# Mutating a minibinder against a DjlA-domain co-chaperone

The binder covered a largely helical surface, edged by loops, on a co-chaperone DjlA N-terminal domain-containing protein from Hyphomicrobiales. This surface mixed exposed hydrophobic side chains with acidic and basic ones. The target sequence may represent a single domain of the protein.

Target: MFDQLRRLLSDFTGEGEHDAFAVDDWRVAAAAMLVSLIGADGVATEREKTVLHDVLKARFSLDEAETADLMEAARRREADSIDLYGFTSVLKRSLDAEGRAGVVEMMWEIVFADGAAHELEDSIVWRAADLLGVSDRERVELKRRIAARVRPAGVEQV

Starting minibinder, 86 residues: MKTVEEIKREIAEIIRERFRDYPIEISVDEVEEDGEEYLRFYLDEPRANIGMQIYLRPNGDYEMARRIINWHYREFVRYIRRLEAQ

Predicted structure:
Amino acid sequence: MFDQLRRLLSDFTGEGEHDAFAVDDWRVAAAAMLVSLIGADGVATEREKTVLHDVLKARFSLDEAETADLMEAARRREADSIDLYGFTSVLKRSLDAEGRAGVVEMMWEIVFADGAAHELEDSIVWRAADLLGVSDRERVELKRRIAARVRPAGVEQV
Amino acid sequence: MKTVEEIKREIAEIIRERFRDYPIEISVDEVEEDGEEYLRFYLDEPRANIGMQIYLRPNGDYEMARRIINWHYREFVRYIRRLEAQ
């Protein structure tokens, strides 16, 4: 009896297995912002997708299956037309200042995946940092640190 | 060579046209950050307590400016629609 009810509720939600991550999980909001960032100019590179996967896995201490689930949840939230205010509101409720700076750091890691920041991506990260309450000084320091780490030679610098 | 004041006016017109359906007040200042020059456009809707900032380089690349402004416009519209759905 109880098993039949649970299966009915699962079928009603439209999925045979639940996502590991709740819709309002702050990790989903962070990942969705990163998905939105790599898609901002219409085409995400394979390097950017790989960096996104690796950053999420390392930063959230996930195994491969959990990382895949998080990435799928993030893609779904981004596709549902959730706005940057919505994502940053979740992050501000859930994270202290250090955690919010960590999200901005992840954004720069994605931006510099190909070795150089583009003006559109710069504008997006600036807006996100502002909404997250990350100071201009800290945003710039994070940008410099990530840029120096990714491109030691053979690519134009800031 | 275009002046910074000419660039401010042109970008403000692009913003005003894109946001024409909303009562947005536009102002701009110049920001220097890490040796780079930026224009910071403030878009405010005073009665709804909605404000946003758009950062653009004063380089006269209006095609890039339109892409940036359009991205921020889409985010703004998504936000407004979400508020209206509550």

All structures and outcomes were computed, so the comparisons reflect predicted interfaces rather than measured affinities.

In the starting model, binder strand residues V31, E33, Y38 and Y55 lay against target W126. On the binder's second helix, M64, I68 and W71 surrounded target L120, while E75, Y79 and R82 met the target's D83–Y85 stretch. A script chose the mutations, and each mutant was compared with its parent sequence, the best design up to that point.

## E33D, M52L and Y79F

With E33D, M52L and Y79F in the binder, the complex was predicted to be about as stable as before. The shorter D33, on the first strand, lost contact with target V140 but still touched W126 and paired with R139. L52 remained marginal to the interface, and F79 rested on target D83 and Y85 as the tyrosine had. Preserving the charge and the ring probably explained the tolerance. The parent was retained.

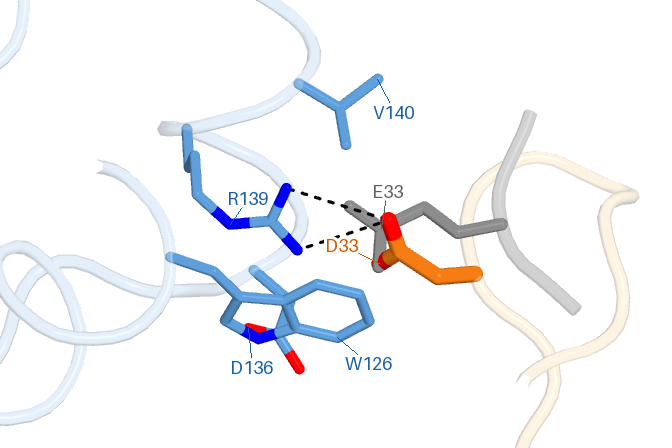
E33D beside target W126, D136, R139 and V140, with the old side chain gray, the new one orange and target residues blue. Here and below, any dashes link polar atoms that lie close in one sampled model; the text goes by what most predictions agree on, which may be fewer bonds.

## Y38F

The model suggested that Y38F left affinity about where it was. This second-strand residue lay against target W126 with or without its hydroxyl, implying that the ring sufficed in this pose. Binder Y55 lost its hydrogen bond to W126, and binder M64 gained contact with target H118. The mutation was not kept.

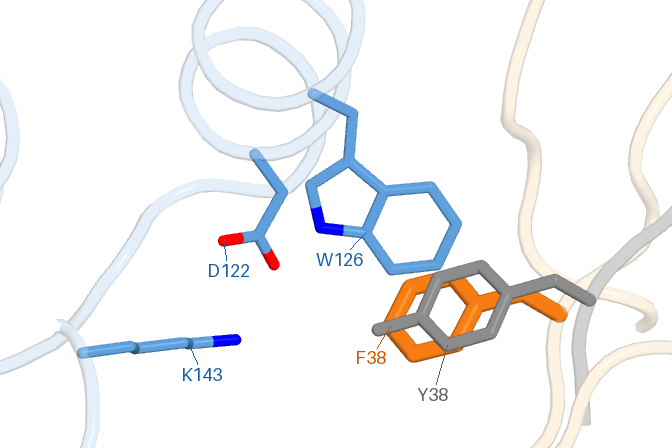
Y38F with target D122, W126 and K143.

## E33R

Following E33R, the target was expected to be bound less well than by the parent. The arginine still touched target W126 but lost the salt bridge to R139 and the contact with V140, and binder Y38 came away from W126. A positive charge probably suited the neighborhood of R139 poorly, despite the nearby acidic D136. The mutant was discarded.

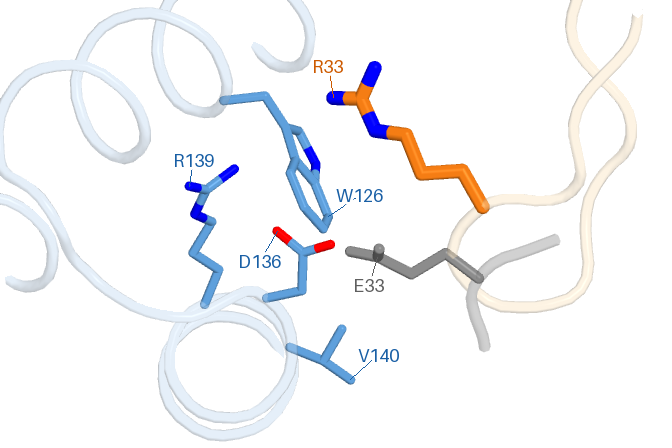
E33R with target W126, D136, R139 and V140.

## Y55K, M64Y and W71F

With Y55K, M64Y and W71F, predicted association deteriorated sharply, and the mutant was dropped. No reliable binding pose emerged. In the parent, Y55 had lain against and hydrogen-bonded to target W126, M64 had covered E119 and L120, and W71 had contacted A40, L120 and I124. Replacing a ring with a charge, enlarging a flexible side chain or shrinking the tryptophan could each have spoiled the fit, but their effects could not be separated.

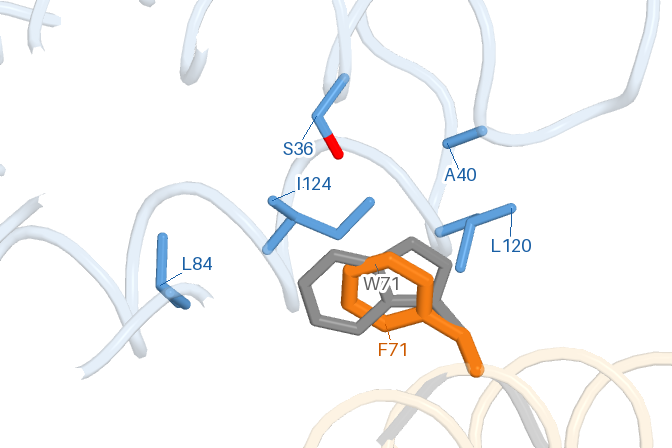
W71F, with the mutant laid onto the earlier design's pose, among target S36, A40, L84, L120 and I124.

## E33A, I68M and R82L

For E33A, I68M and R82L, computed binding fell far below that of the parent, which was retained. The model could not place this binder with confidence. The mutations removed the charges that had paired binder E33 with target R139 and binder R82 with target D83. They also replaced the branched isoleucine that had sat against target E119, L120 and S123. Any of these changes could have contributed.

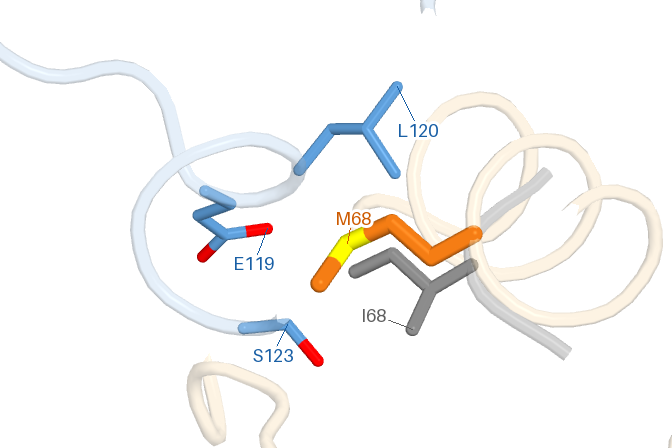
I68M with target E119, L120 and S123.

## N70D

Once the binder acquired N70D, the complex was predicted to be more stable. Neither side chain at this second-helix position made steady contact with the target, so the effect was presumably indirect. Along the strands, binder E36 gained contact with target V140 and a salt bridge to K143, while binder E33 left target W126 and R139 for R137. The contacts did not reveal why this shift occurred. N70D was carried forward in the new parent sequence.

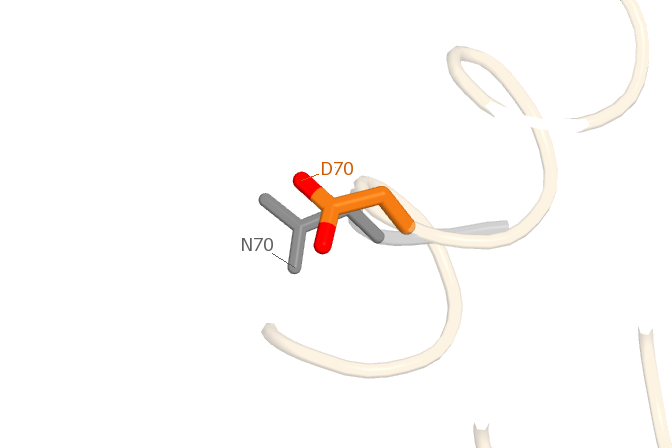
N70D, with no target residue close enough to be drawn.

## R57A

The model suggested that R57A left affinity much lower than before. In the current parent, this third-strand arginine lay along target E119 and formed a salt bridge with D122, although it was also near the positive K143. Alanine offered only a backbone hydrogen bond to E119, and binder V31 lost contact with target W126. These acidic residues appeared to favor a long, positively charged partner, and R57 was kept.

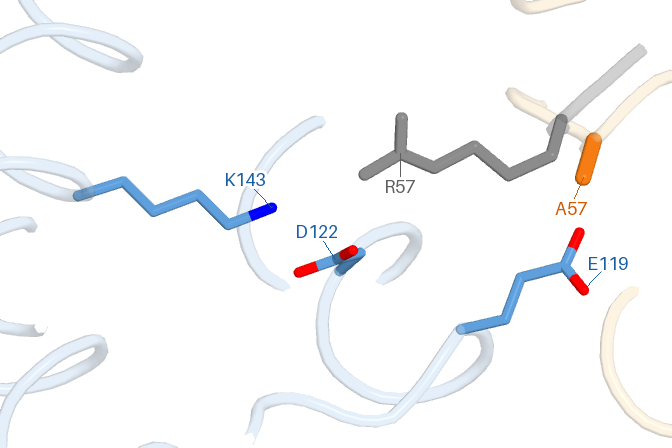
R57A with target E119, D122 and K143.

## T3S

Following T3S, predicted binding was weaker than that of the parent, and the mutation was rejected. This loop position near the binder's N terminus had no lasting target contact in either form. Hydrogen bonds from binder D34 to target R144 and from binder Y55 to target R139 disappeared, but nothing at the mutated site explained the decline.

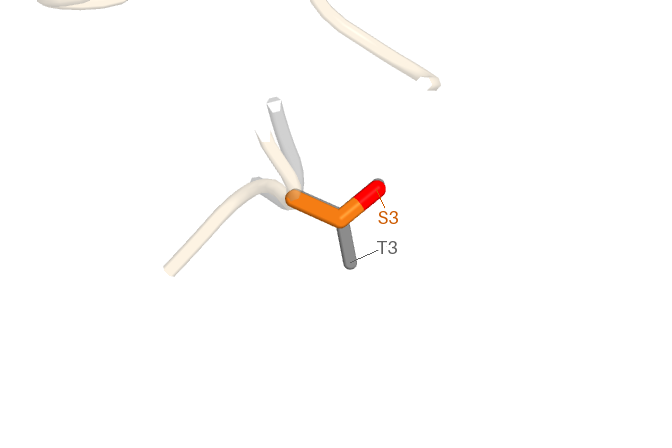
T3S, with no target residue near enough to be shown.

## L56V

With L56V, modelled association weakened greatly. The leucine, on the third strand, had made no steady target contact, and valine only grazed target E119. Binder E36 lost contact with target V140. A smaller side chain may have disturbed the binder's own packing beneath its interface neighbors Y55 and R57, although the contacts did not establish this. L56 was retained.

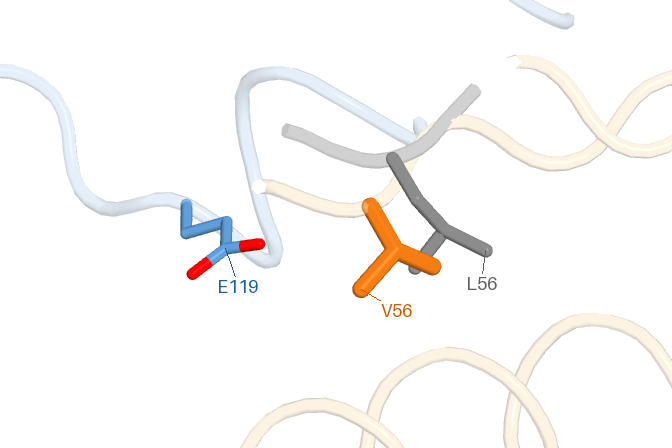
L56V with target E119.

## E36R

For E36R, predicted binding was far poorer than for the parent, and the mutant was discarded. The second-strand glutamate had rested on target V140 and paired with K143. Arginine did neither and merely brushed target V158, while binder Y38 lost contact with target D122. Repulsion from K143 was a plausible cost on top of the missing salt bridge.

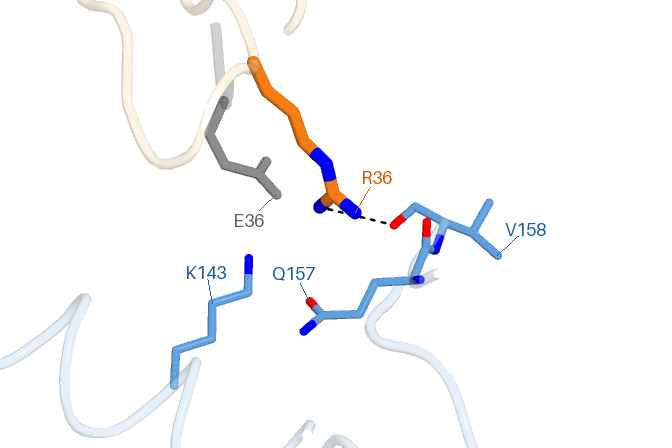
E36R, with the old binder laid onto the new pose, and target K143, Q157 and V158.

## Q53N

With Q53N in place, the complex was expected to be roughly as stable as before. The third-strand glutamine had only skimmed target R127 and D130, whereas the shorter asparagine hydrogen-bonded to D130. Binder R67 also gained a salt bridge to target D41. These polar contacts brought no clear benefit, perhaps because they replaced interactions with water, and the parent was unchanged.

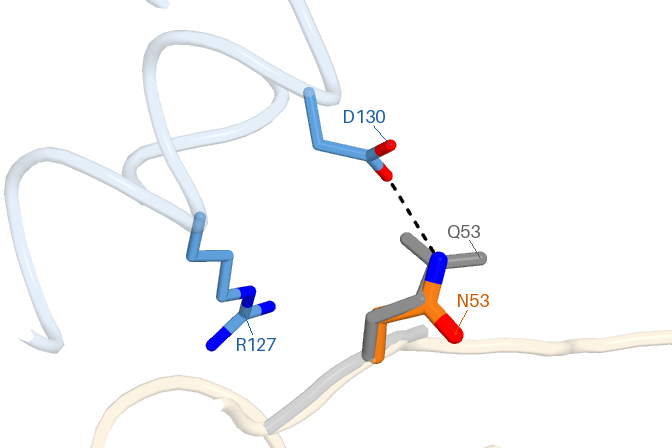
Q53N with target R127 and D130.

## E36P

The model suggested that E36P lowered affinity, so it was not adopted. Proline made no steady target contact, forfeiting the glutamate's interactions with target V140 and K143, and binder E33 also left V140. The decline was smaller than with E36R, consistent with losing an attraction without adding a repulsion. Proline may also have strained the strand.

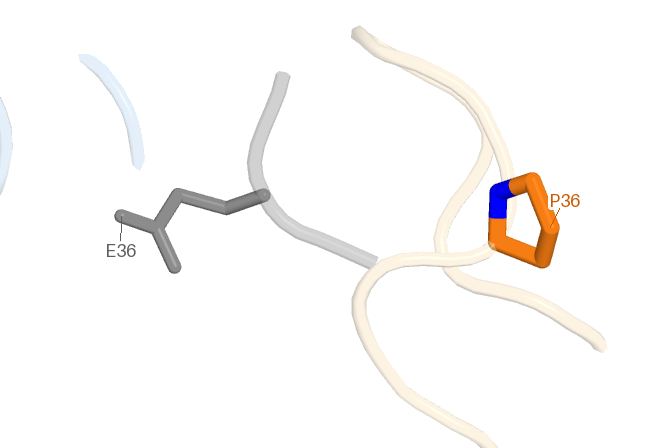
E36P, with the old binder laid onto the new pose and no target residue close enough to be drawn.

## E75H

Following E75H, the target was predicted to be bound much less well, and the parent was retained. Like the glutamate at this second-helix position, histidine hydrogen-bonded to the backbone of target L84. It also rested against L84 and hydrogen-bonded to target S36. The added contacts evidently did not compensate for the change, possibly because the ring was bulky or the negative charge was gone.

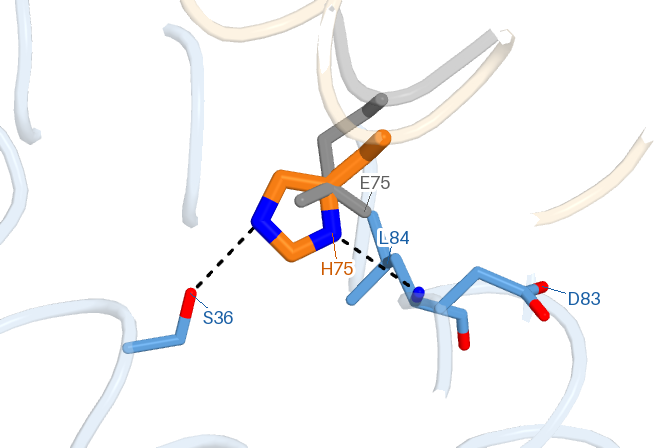
E75H with target S36, D83 and L84.

## Y38D, R40Y and R82L

With Y38D, R40Y and R82L, computed association deteriorated severely, and the mutant was dropped. In this parent, Y38 lay against target D122 and W126 and hydrogen-bonded to both and to K143; aspartate made no steady contact. Y40 reached target W126 but gave up the arginine's salt bridge to D136, and L82 could not pair with target D83. The loss of the ring and of the salt bridges probably mattered, but no single mutation could be blamed.

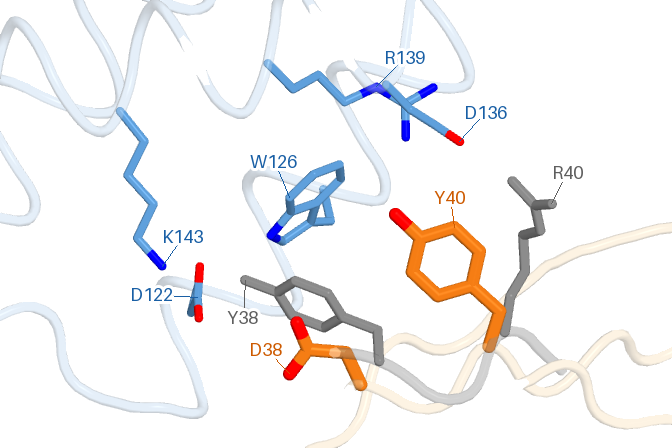
Y38D and R40Y with target D122, W126, D136, R139 and K143.

## E75S

For E75S, predicted binding dropped steeply relative to the parent, and the mutation was rejected. Serine preserved the hydrogen bond to the backbone of target L84, so that bond alone was insufficient. As with histidine, binder E36 lost contact with target V140. That both a small and a bulky replacement fared poorly pointed to the lost negative charge more than to size.

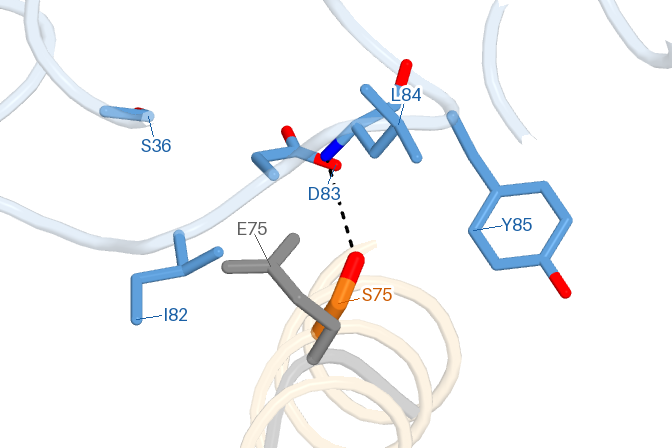
E75S with target S36, I82, D83, L84 and Y85.

## I68L

Once the binder carried I68L, the complex was predicted to be far less stable, and I68 was kept. No dependable pose was found. Isoleucine had fitted against target E119, L120 and S123, and leucine differs only in where its side chain branches. The site therefore seemed to require a particular shape as well as hydrophobicity, in keeping with the earlier mutant containing I68M.

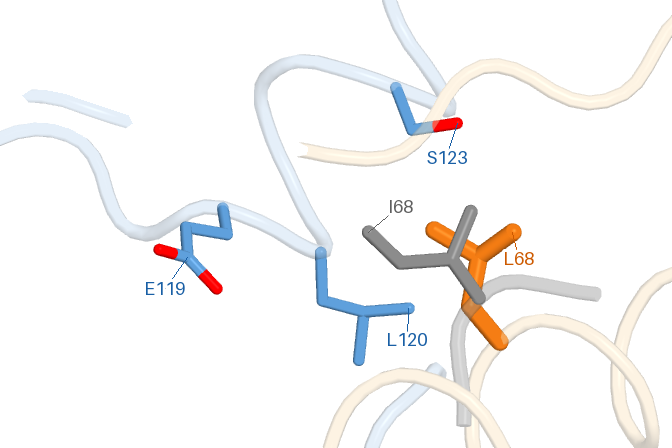
I68L with target E119, L120 and S123.

## D29K, P58L and E75D

The model suggested that D29K, P58L and E75D together raised affinity, and all were carried forward. Positions 29, on the first strand, and 58, in a loop, had no steady target contact before or after. D75 kept the hydrogen bond to the backbone of target L84, rested against D83 and L84, and formed a salt bridge with R127. Binder E33 returned to target W126 and R139, and binder Q53 hydrogen-bonded to target D130, while binder E36 left V140. A short acid pairing with R127 was an attractive explanation, but E75D was not tested alone.

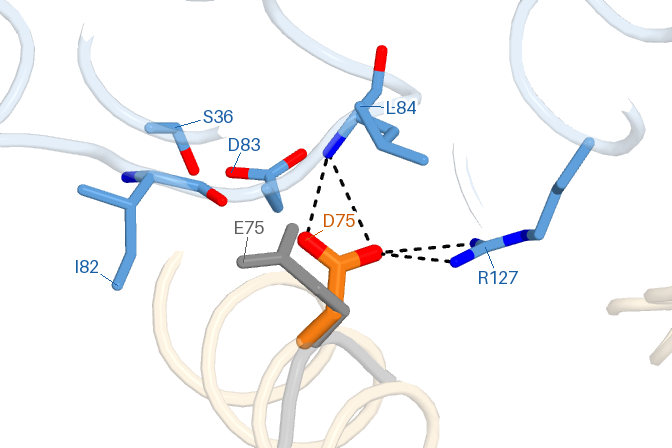
E75D with target S36, I82, D83, L84 and R127.

## The final design

The best design carried D29K, P58L, N70D and E75D. Its interface was modelled with confidence, and it was predicted to bind far better than the starting sequence.

Final sequence: MKTVEEIKREIAEIIRERFRDYPIEISVKEVEEDGEEYLRFYLDEPRANIGMQIYLRLNGDYEMARRIIDWHYRDFVRYIRRLEAQ

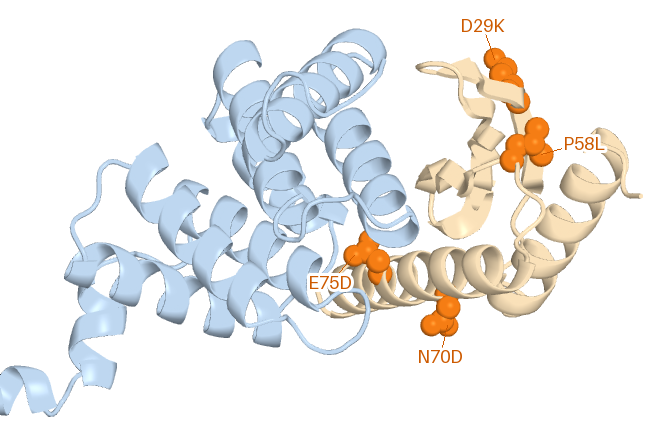
The whole final complex, with the target pale blue, the binder pale orange and the side chains that differ from the start as orange spheres.

## What the predictions favored

The predictions favored hydrophobic cover over two target patches. Around target W126 lay binder V31, Y55 and an aromatic residue at 38, where phenylalanine was tolerated in the starting design. Around target L120 and I124 lay binder I68 and W71. Isoleucine at 68 had the firmest support, since even leucine was disfavored, whereas Y55, M64 and W71 were changed only together.

Complementary charges were favored around these patches: arginine at binder position 57 beside target E119 and D122, an acid at 33 near target R139, and an acid at 75, with aspartate reaching target R127. Glutamate at 36 was preferred to arginine or proline, although its contacts did not persist in the final model. Binder R40 and R82 paired with target D136 and D83, respectively, but neither was tested alone.

Away from the interface, the predictions favored D70 and disfavored T3S and L56V, so a lack of target contact did not make a position safe to change. At the interface, they argued against reversing the charge at 33 or 36, truncating R57, reshaping I68 or giving up the acid at 75, even in exchange for additional contacts.